Editing a minibinder against acylphosphatase

The target is acylphosphatase from Pseudomonadota.

Target sequence: MSTIVRQVTVQGRVQGVGYRAFVEYQAMKLDLEGWVRNRRDGSVEALFAGPAEAVAEIIARCRRGPSSARVTKLDEQPGSVDALDLRRPGERFSTLPTL

Starting minibinder: SQEVREIEEELEELEEEIEKMEEEEKKYNISPFDSREFFEGIYYHLGKLEKRAKNAKNKKLIKKAEELMEIAKKNIKKADKMIKIAEKLGIKPQ

Folding the sequences together gives this model.
Amino acid sequence: MSTIVRQVTVQGRVQGVGYRAFVEYQAMKLDLEGWVRNRRDGSVEALFAGPAEAVAEIIARCRRGPSSARVTKLDEQPGSVDALDLRRPGERFSTLPTL
Amino acid sequence: SQEVREIEEELEELEEEIEKMEEEEKKYNISPFDSREFFEGIYYHLGKLEKRAKNAKNKKLIKKAEELMEIAKKNIKKADKMIKIAEKLGIKPQ
């Protein structure tokens, strides 16, 4: 099975509603590597690395979002393996400071 | 230090998210399945923050993380009770 890296930008009512914690928990359940962070423009940005099926699944979950959130748009693009270096030491998946 | 400041900011953000969800639960009929999902994610992330606070040996932040974890845990238990009732009635999550 091949490992892929995808980056997403999520727009809508997605900050202050537990979206990042939701994403982090979903990534743990799917055994994915990566990170999630708020952006100052109000969006949420995430990077997912793992088997293609698991990455596709977490992106589908991100589109739905938790009921506390309202996702209006999700942009998906290839990610860089080098971006995994942004993770906190010792964490497979990190929540990063707002950028 | 920067690590302590980051932990503190994340705890403040999570506390605000918890308070907002608890307020919304008073105003709206939030599904216990949705409530459980929200607080499970919060609890998981708080556990990571608690570990980081312990590594930084910061008692104030450890105590704060533990306080918020207790709130999340109580909400998970509340949701679990409601889910058990829903299951007895044949109601399942969408």

Every structure and binding outcome described here comes from computational prediction, and none has been measured.

1. What does p.Lys48Tyr/p.Arg52Asp do to the starting design, our first baseline? Result: The pair is expected to reduce affinity sharply. In the binder's second helix, Lys48 forms a salt bridge with target Glu24 and a hydrogen bond to the backbone of target Phe93, while Arg52 rests against the like-charged target Arg88. The variant cannot be placed reliably on the target, so its contacts offer no explanation.

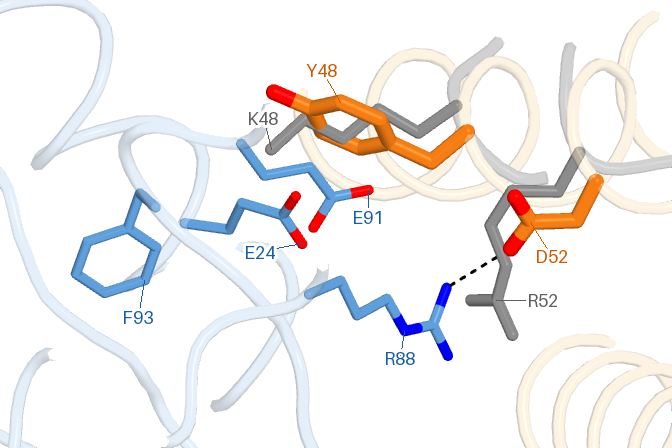
Edits p.Lys48Tyr/p.Arg52Asp near target Glu24, Arg88, Glu91 and Phe93, with old side chains in gray, new ones in orange and target residues in blue. In every panel, a dashed line is a polar contact in that particular model; the text goes by what most predictions agree on, which may be fewer bonds.

2. How does a shorter acid fare in p.Glu37Asp? Result: This edit is expected to reduce affinity. Binder Glu37 lies against target Phe22, whereas aspartate finds no lasting partner. The charge is the same, so reach probably matters here. A new salt bridge from binder Glu24 to target Arg13 does not make up the difference.

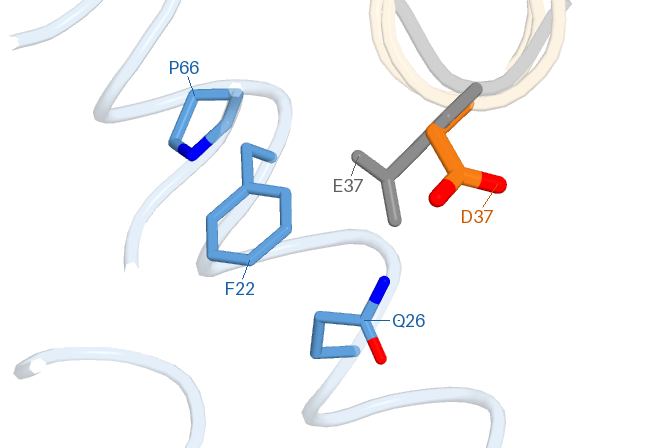
Edit p.Glu37Asp with target Phe22, Gln26 and Pro66.

3. What happens when p.Lys48Leu swaps a charge for a hydrophobic side chain? Result: A large reduction in affinity is expected. Leucine only grazes target Glu24, and without an amino group it can form neither lysine's salt bridge there nor its hydrogen bond to target Phe93. Those polar links appear to anchor the helix.

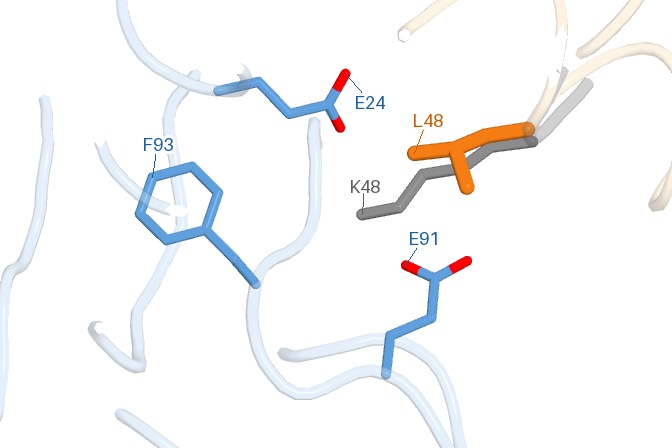
Edit p.Lys48Leu beside target Glu24, Glu91 and Phe93.

4. What comes of trading a ring for an amide with p.His45Gln? Result: The edit is expected to reduce affinity greatly. Binder His45 hydrogen-bonds to target Glu24 and presses against both it and target Thr95. Glutamine hydrogen-bonds to both but loses the close packing, which suggests that polar bonds cannot replace a snug fit here.

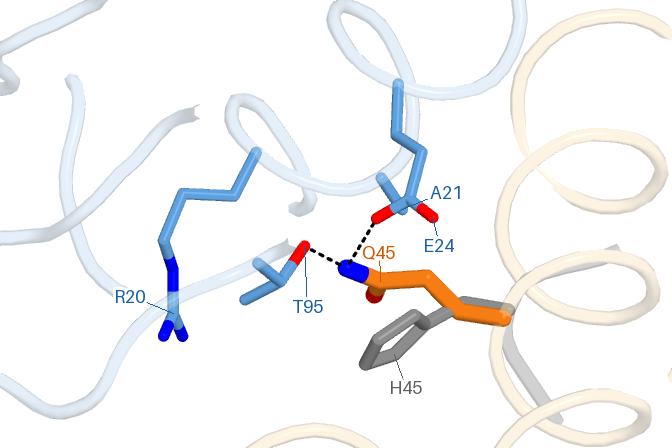
Edit p.His45Gln among target Arg20, Ala21, Glu24 and Thr95.

5. How does p.Glu13Lys/p.Phe38Asn, which alters the first and second helices together, compare? Result: Affinity is expected to fall. Binder position 13 goes from a salt bridge with target Arg20 to a like charge beside it, though lysine hydrogen-bonds to target Thr98. Binder position 38 exchanges ring contact with target Ser68 for a hydrogen bond to Ser67. New salt bridges appear elsewhere, but binder Glu37 leaves target Phe22. Neither edit can be blamed alone.

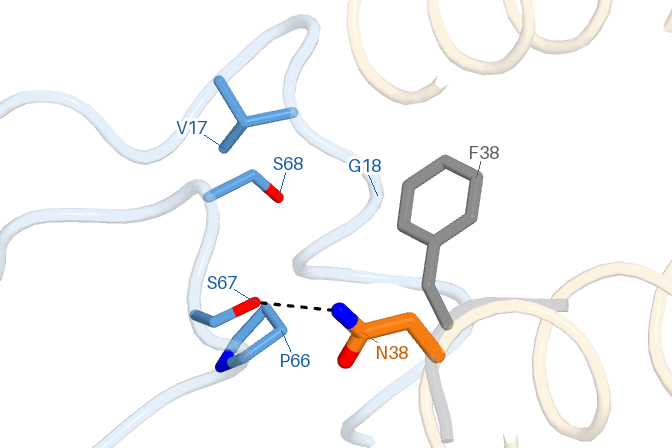
Edit p.Phe38Asn near target Pro66, Ser67 and Ser68.

6. What if p.His45Ala trims the side chain to a methyl group? Result: This is expected to enhance affinity, and the variant becomes the baseline. Histidine's contacts with target Glu24 and Thr95 give way to a nonpolar contact with target Ala21, and binder Glu10 gains a salt bridge to target Arg88. Alanine may fit closely without the cost of stripping water from a polar group.

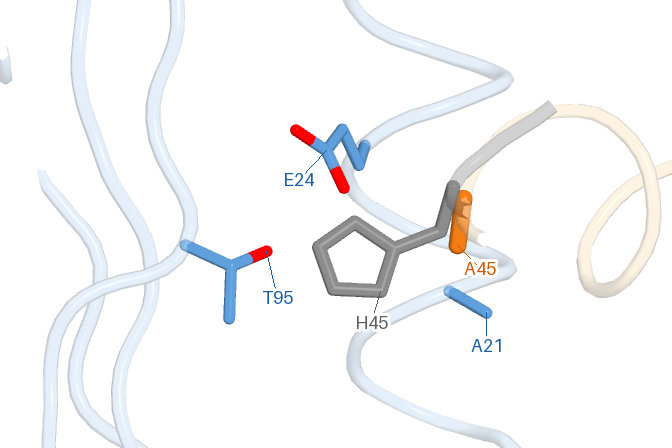
Edit p.His45Ala with target Ala21, Glu24 and Thr95.

7. What does a large aromatic ring do in p.Glu40Trp? Result: Predicted affinity is about the same, so the baseline stays. Both side chains lean on target Tyr25, and binder Glu17 picks up a hydrogen bond to the backbone of target Gly18. The tyrosine seems to accept either neighbor without rewarding extra surface.

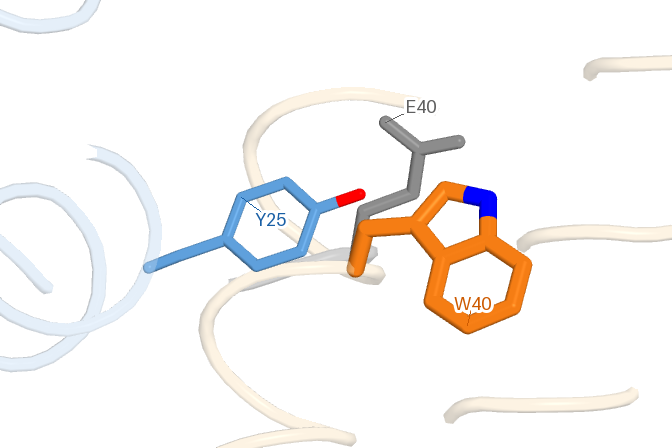
Edit p.Glu40Trp next to target Tyr25.

8. How does an aliphatic side chain compare with an aromatic one in p.Tyr44Leu? Result: Leucine is expected to reduce affinity. It meets the same target residues as tyrosine, Glu24, Tyr25 and Met28, but may cover them less fully. Hydrogen bonds form elsewhere, while binder Asp34 loses its hydrogen bond to target Ser67 and binder Lys48 loses a salt bridge that this baseline makes with target Glu91.

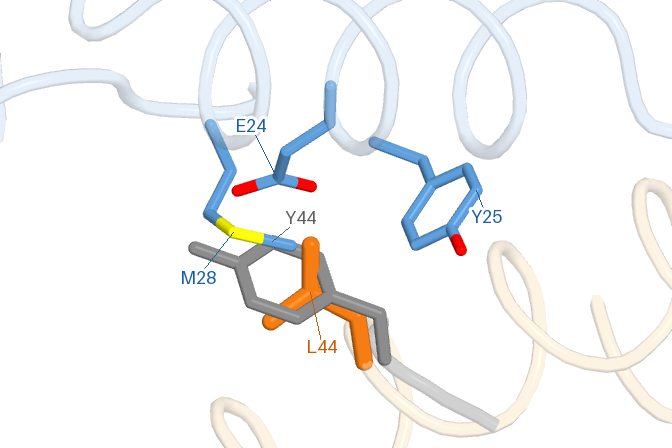
Edit p.Tyr44Leu with target Glu24, Tyr25 and Met28.

9. What follows when p.Glu13Trp replaces an acid in the first helix? Result: Affinity is expected to hold roughly steady, and the edit is not kept. The salt bridge to target Arg20 is replaced by contact with target Gly16. Binder Glu17 also lets go of that arginine, but binder Glu10 switches to it from target Arg88, so neighboring acids may be able to cover for one another.

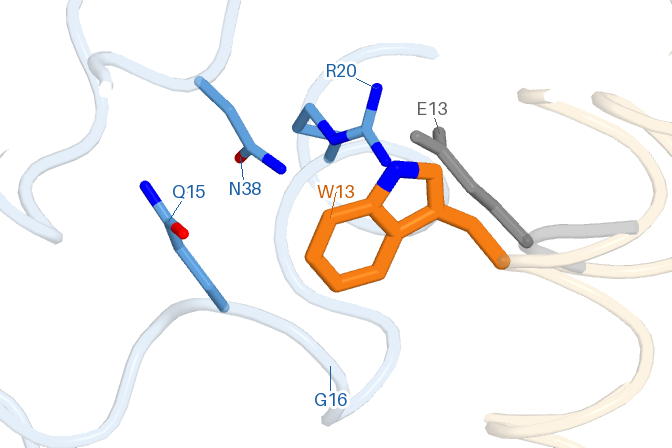
Edit p.Glu13Trp near target Gln15, Gly16 and Arg20.

10. And what does tryptophan do in p.Asp34Trp? Result: Here it is expected to reduce affinity. Binder Asp34 both touches and hydrogen-bonds to target Ser67, while tryptophan keeps only the touch. A small hydrogen-bond acceptor probably suits this serine better than a bulky ring does.

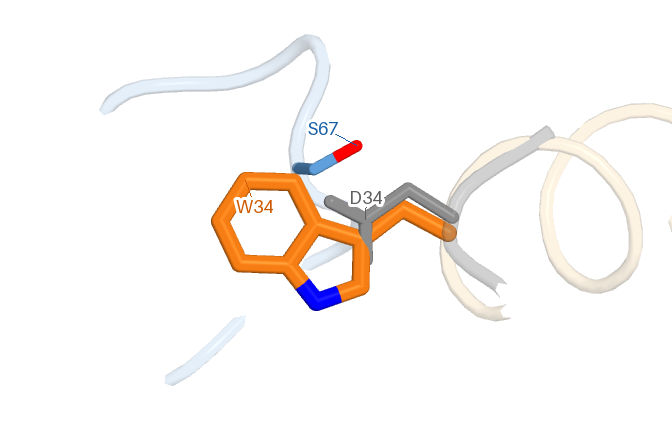
Edit p.Asp34Trp beside target Ser67.

11. What is the effect of reversing a charge with p.Glu17Arg? Result: Reduced affinity is expected. Binder Glu17 sits against target Gly16 and pairs with target Arg20, whereas arginine turns to target Val17 and Ser68, hydrogen-bonding to the latter. The binder shifts, gaining bonds to target Thr98 but losing the bridges from its Glu6 and Glu10 to target Arg88. Repulsion from target Arg20 is a plausible cause.

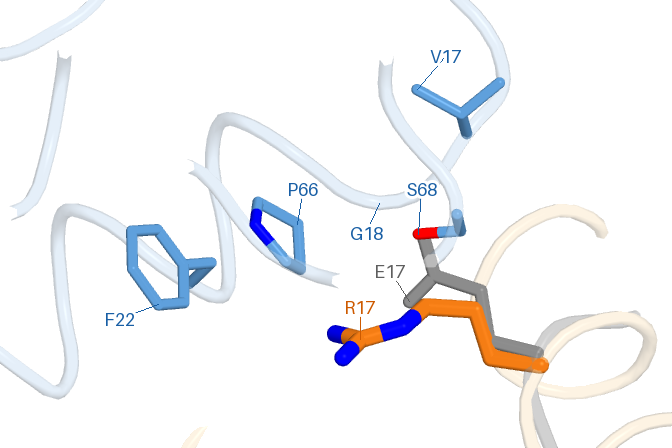
Edit p.Glu17Arg near target Val17, Gly18 and Ser68, with the old binder laid onto the new pose.

12. How does p.Glu6Trp play out near the binder's N-terminus? Result: It is expected to leave affinity essentially unchanged, and the baseline stands. Tryptophan keeps glutamate's contact with target Pro97 and gives up its salt bridge to target Arg88. That bridge looks dispensable, at least when a large ring takes its place.

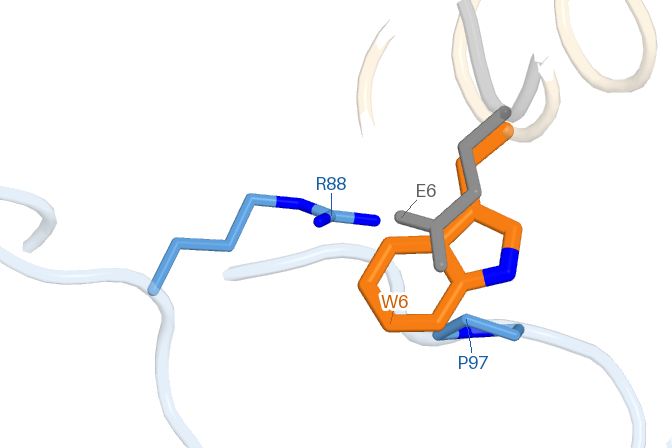
Edit p.Glu6Trp with target Arg88 and Pro97.

13. What happens with p.Ile42Val/p.Ala45His, which shortens one side chain and restores the histidine? Result: Together they are expected to reduce affinity. Either residue at binder position 42 merely brushes target Ala21. His45 trades alanine's contact with Ala21 for its old target partners, Glu24 and Thr95, and the binder loses its Asp34 hydrogen bond to target Ser67 and its Lys48 bridge to target Glu91. Variant 6 makes histidine the likelier cause.

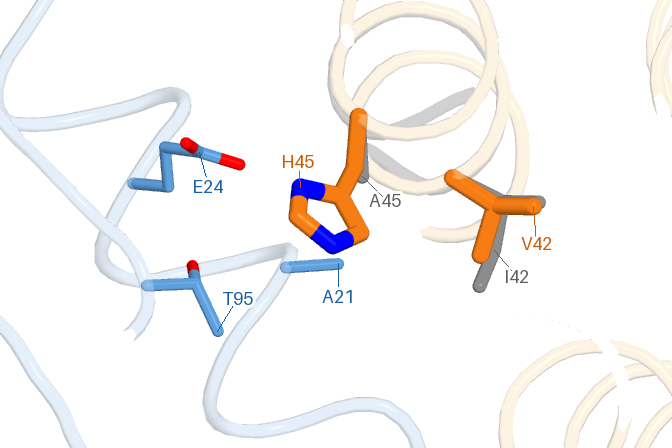
Edits p.Ile42Val/p.Ala45His near target Ala21, Glu24 and Thr95.

14. Where does p.Glu6Tyr/p.Glu37Asp lead? Result: A steep drop in affinity is predicted. Binder Tyr6 stays against target Pro97 without the bridge to target Arg88, and binder Asp37 again loses hold of target Phe22. Variant 2 implicates the aspartate, but the contacts do not explain why this drop is larger.

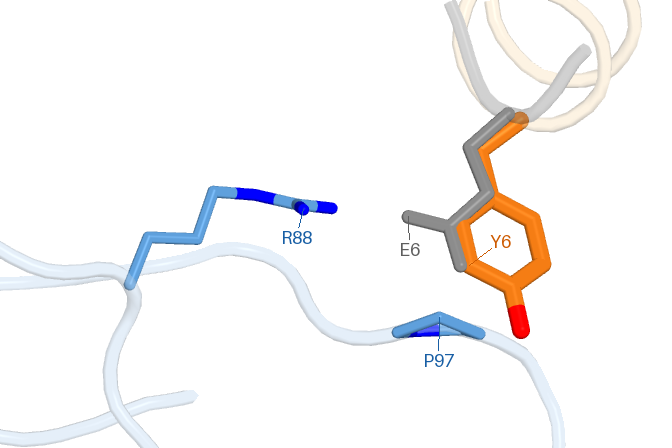
Edit p.Glu6Tyr beside target Arg88 and Pro97.

15. How does the second helix respond to p.Glu40Pro/p.Ala45Ile? Result: The combination is expected to reduce affinity substantially. Binder Pro40 keeps little of glutamate's contact with target Tyr25, while Ile45 reaches target Glu24 as well as Ala21. The binder moves, and its Glu6 and Glu10 part from target Arg88. Proline may strain the helix, or isoleucine may crowd the interface; this variant cannot separate the two.

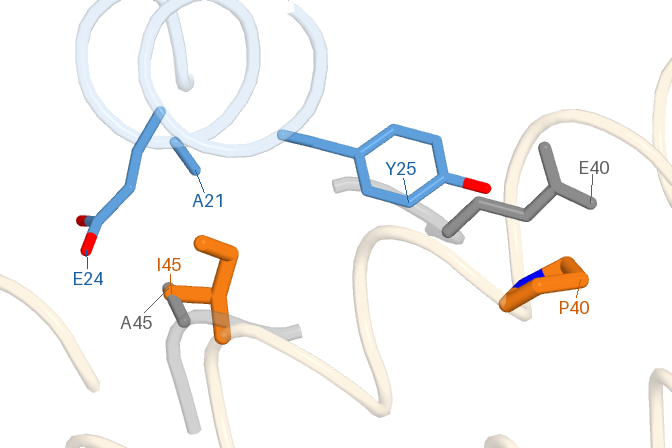
Edits p.Glu40Pro/p.Ala45Ile with target Ala21, Glu24 and Tyr25.

16. What does a beta-branched side chain do in p.Lys48Ile? Result: It is expected to reduce affinity. Isoleucine still lies against target Glu24, but the salt bridges to target Glu24 and Glu91 and the hydrogen bond to the Phe93 backbone are gone. As with leucine, hydrocarbon alone seems a poor match for this acidic site.

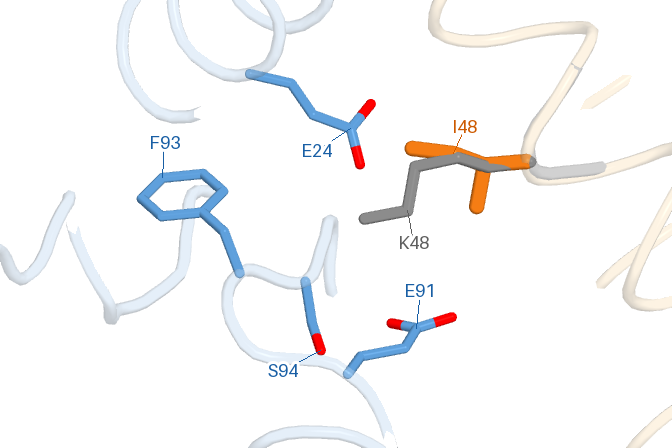
Edit p.Lys48Ile among target Glu24, Glu91, Phe93 and Ser94.

17. How does the design respond to p.Glu13Asp/p.Gly41Pro? Result: The pair is expected to enhance affinity, and both edits enter the baseline. Binder Asp13 keeps the salt bridge to target Arg20. Where binder Gly41 hardly reaches target Ala21 and Tyr25, proline nestles against both and Phe22, plausibly filling a hydrophobic gap. Binder Glu37 moves from Phe22 to target Pro66 and Ser67, while the bridges from binder Glu3 to target Arg88 and binder Lys48 to target Glu91 are lost.

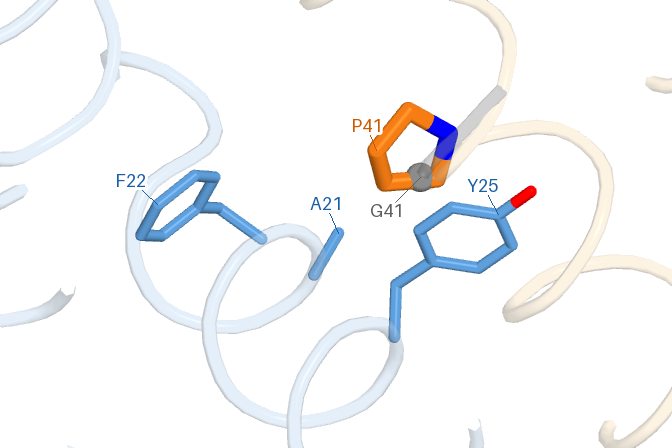
Edit p.Gly41Pro with target Ala21, Phe22 and Tyr25.

18. What changes with p.Asp13Glu/p.Ile42Val? Result: No real change in affinity is expected, so the baseline is retained. Either acid at binder position 13 pairs with target Arg20, and valine loosens isoleucine's contact with target Ala21. Since the gain survives the return of glutamate, Pro41 is its likelier source, although proline is never tested alone.

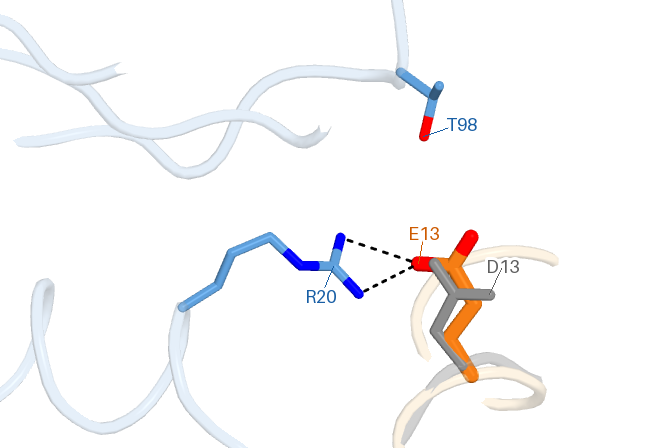
Edit p.Asp13Glu near target Arg20 and Thr98.

19. What do rings in the first helix do in p.Glu6Trp/p.Glu17His? Result: They are expected to reduce affinity sharply. Binder position 6 stays against target Pro97. Binder His17 touches target Gly16 and Gly18 but lacks glutamate's salt bridge to Arg20 and hydrogen bond to the Gly18 backbone. Binder Ile42 also slips from target Ala21. Trp6 is neutral on an earlier baseline, so suspicion falls mainly on losing Glu17.

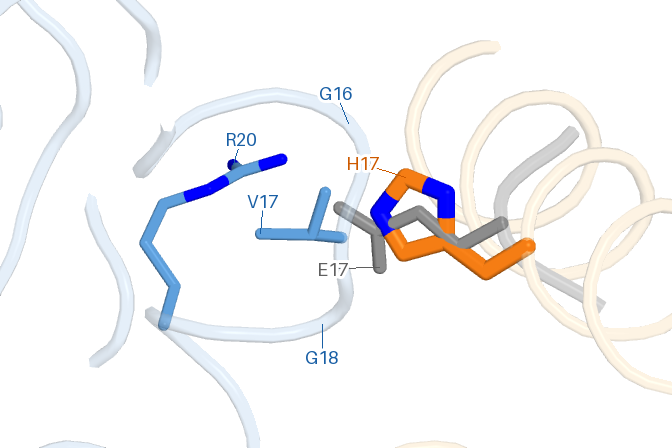
Edit p.Glu17His beside target Gly16, Val17, Gly18 and Arg20.

The best design overall is variant 17, which carries p.Glu13Asp/p.Gly41Pro/p.His45Ala. These edits are expected to enhance affinity greatly over the start, and the interface is predicted with confidence.

Final sequence: SQEVREIEEELEDLEEEIEKMEEEEKKYNISPFDSREFFEPIYYALGKLEKRAKNAKNKKLIKKAEELMEIAKKNIKKADKMIKIAEKLGIKPQ

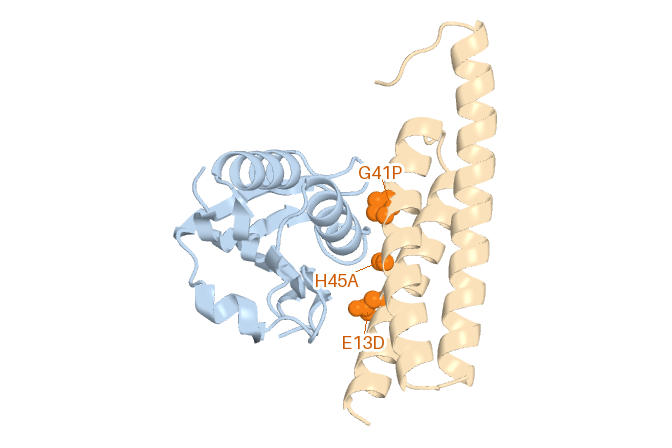
The whole final complex, with the target in pale blue, the binder in pale orange and side chains that differ from the start as orange spheres.

So what does this target want? The predictions favor compact, nonpolar residues in the middle of the binder's second helix: proline at 41, against target Ala21, Phe22 and Tyr25, and alanine at 45. Around them, they favor aromatic Tyr44 across target Glu24, Tyr25 and Met28, and positively charged Lys48 for target Glu24 and the Phe93 backbone. Toward target Pro66 and Ser67, the binder does best with a short acid at 34 and a longer one at 37.

On the binder's first helix, the predictions favor glutamate at 17, facing target Arg20 and the Gly18 backbone. Binder positions 6, 13 and 40 are more forgiving, as each accepts tryptophan without clear gain or loss.

The predictions argue against hydrophobic replacements for Lys48, arginine and probably histidine at 17, glutamine or histidine at 45, leucine at 44, aspartate at 37 and tryptophan at 34. They also disfavor Lys13 with Asn38, and Pro40 with Ile45, though these are seen only as pairs.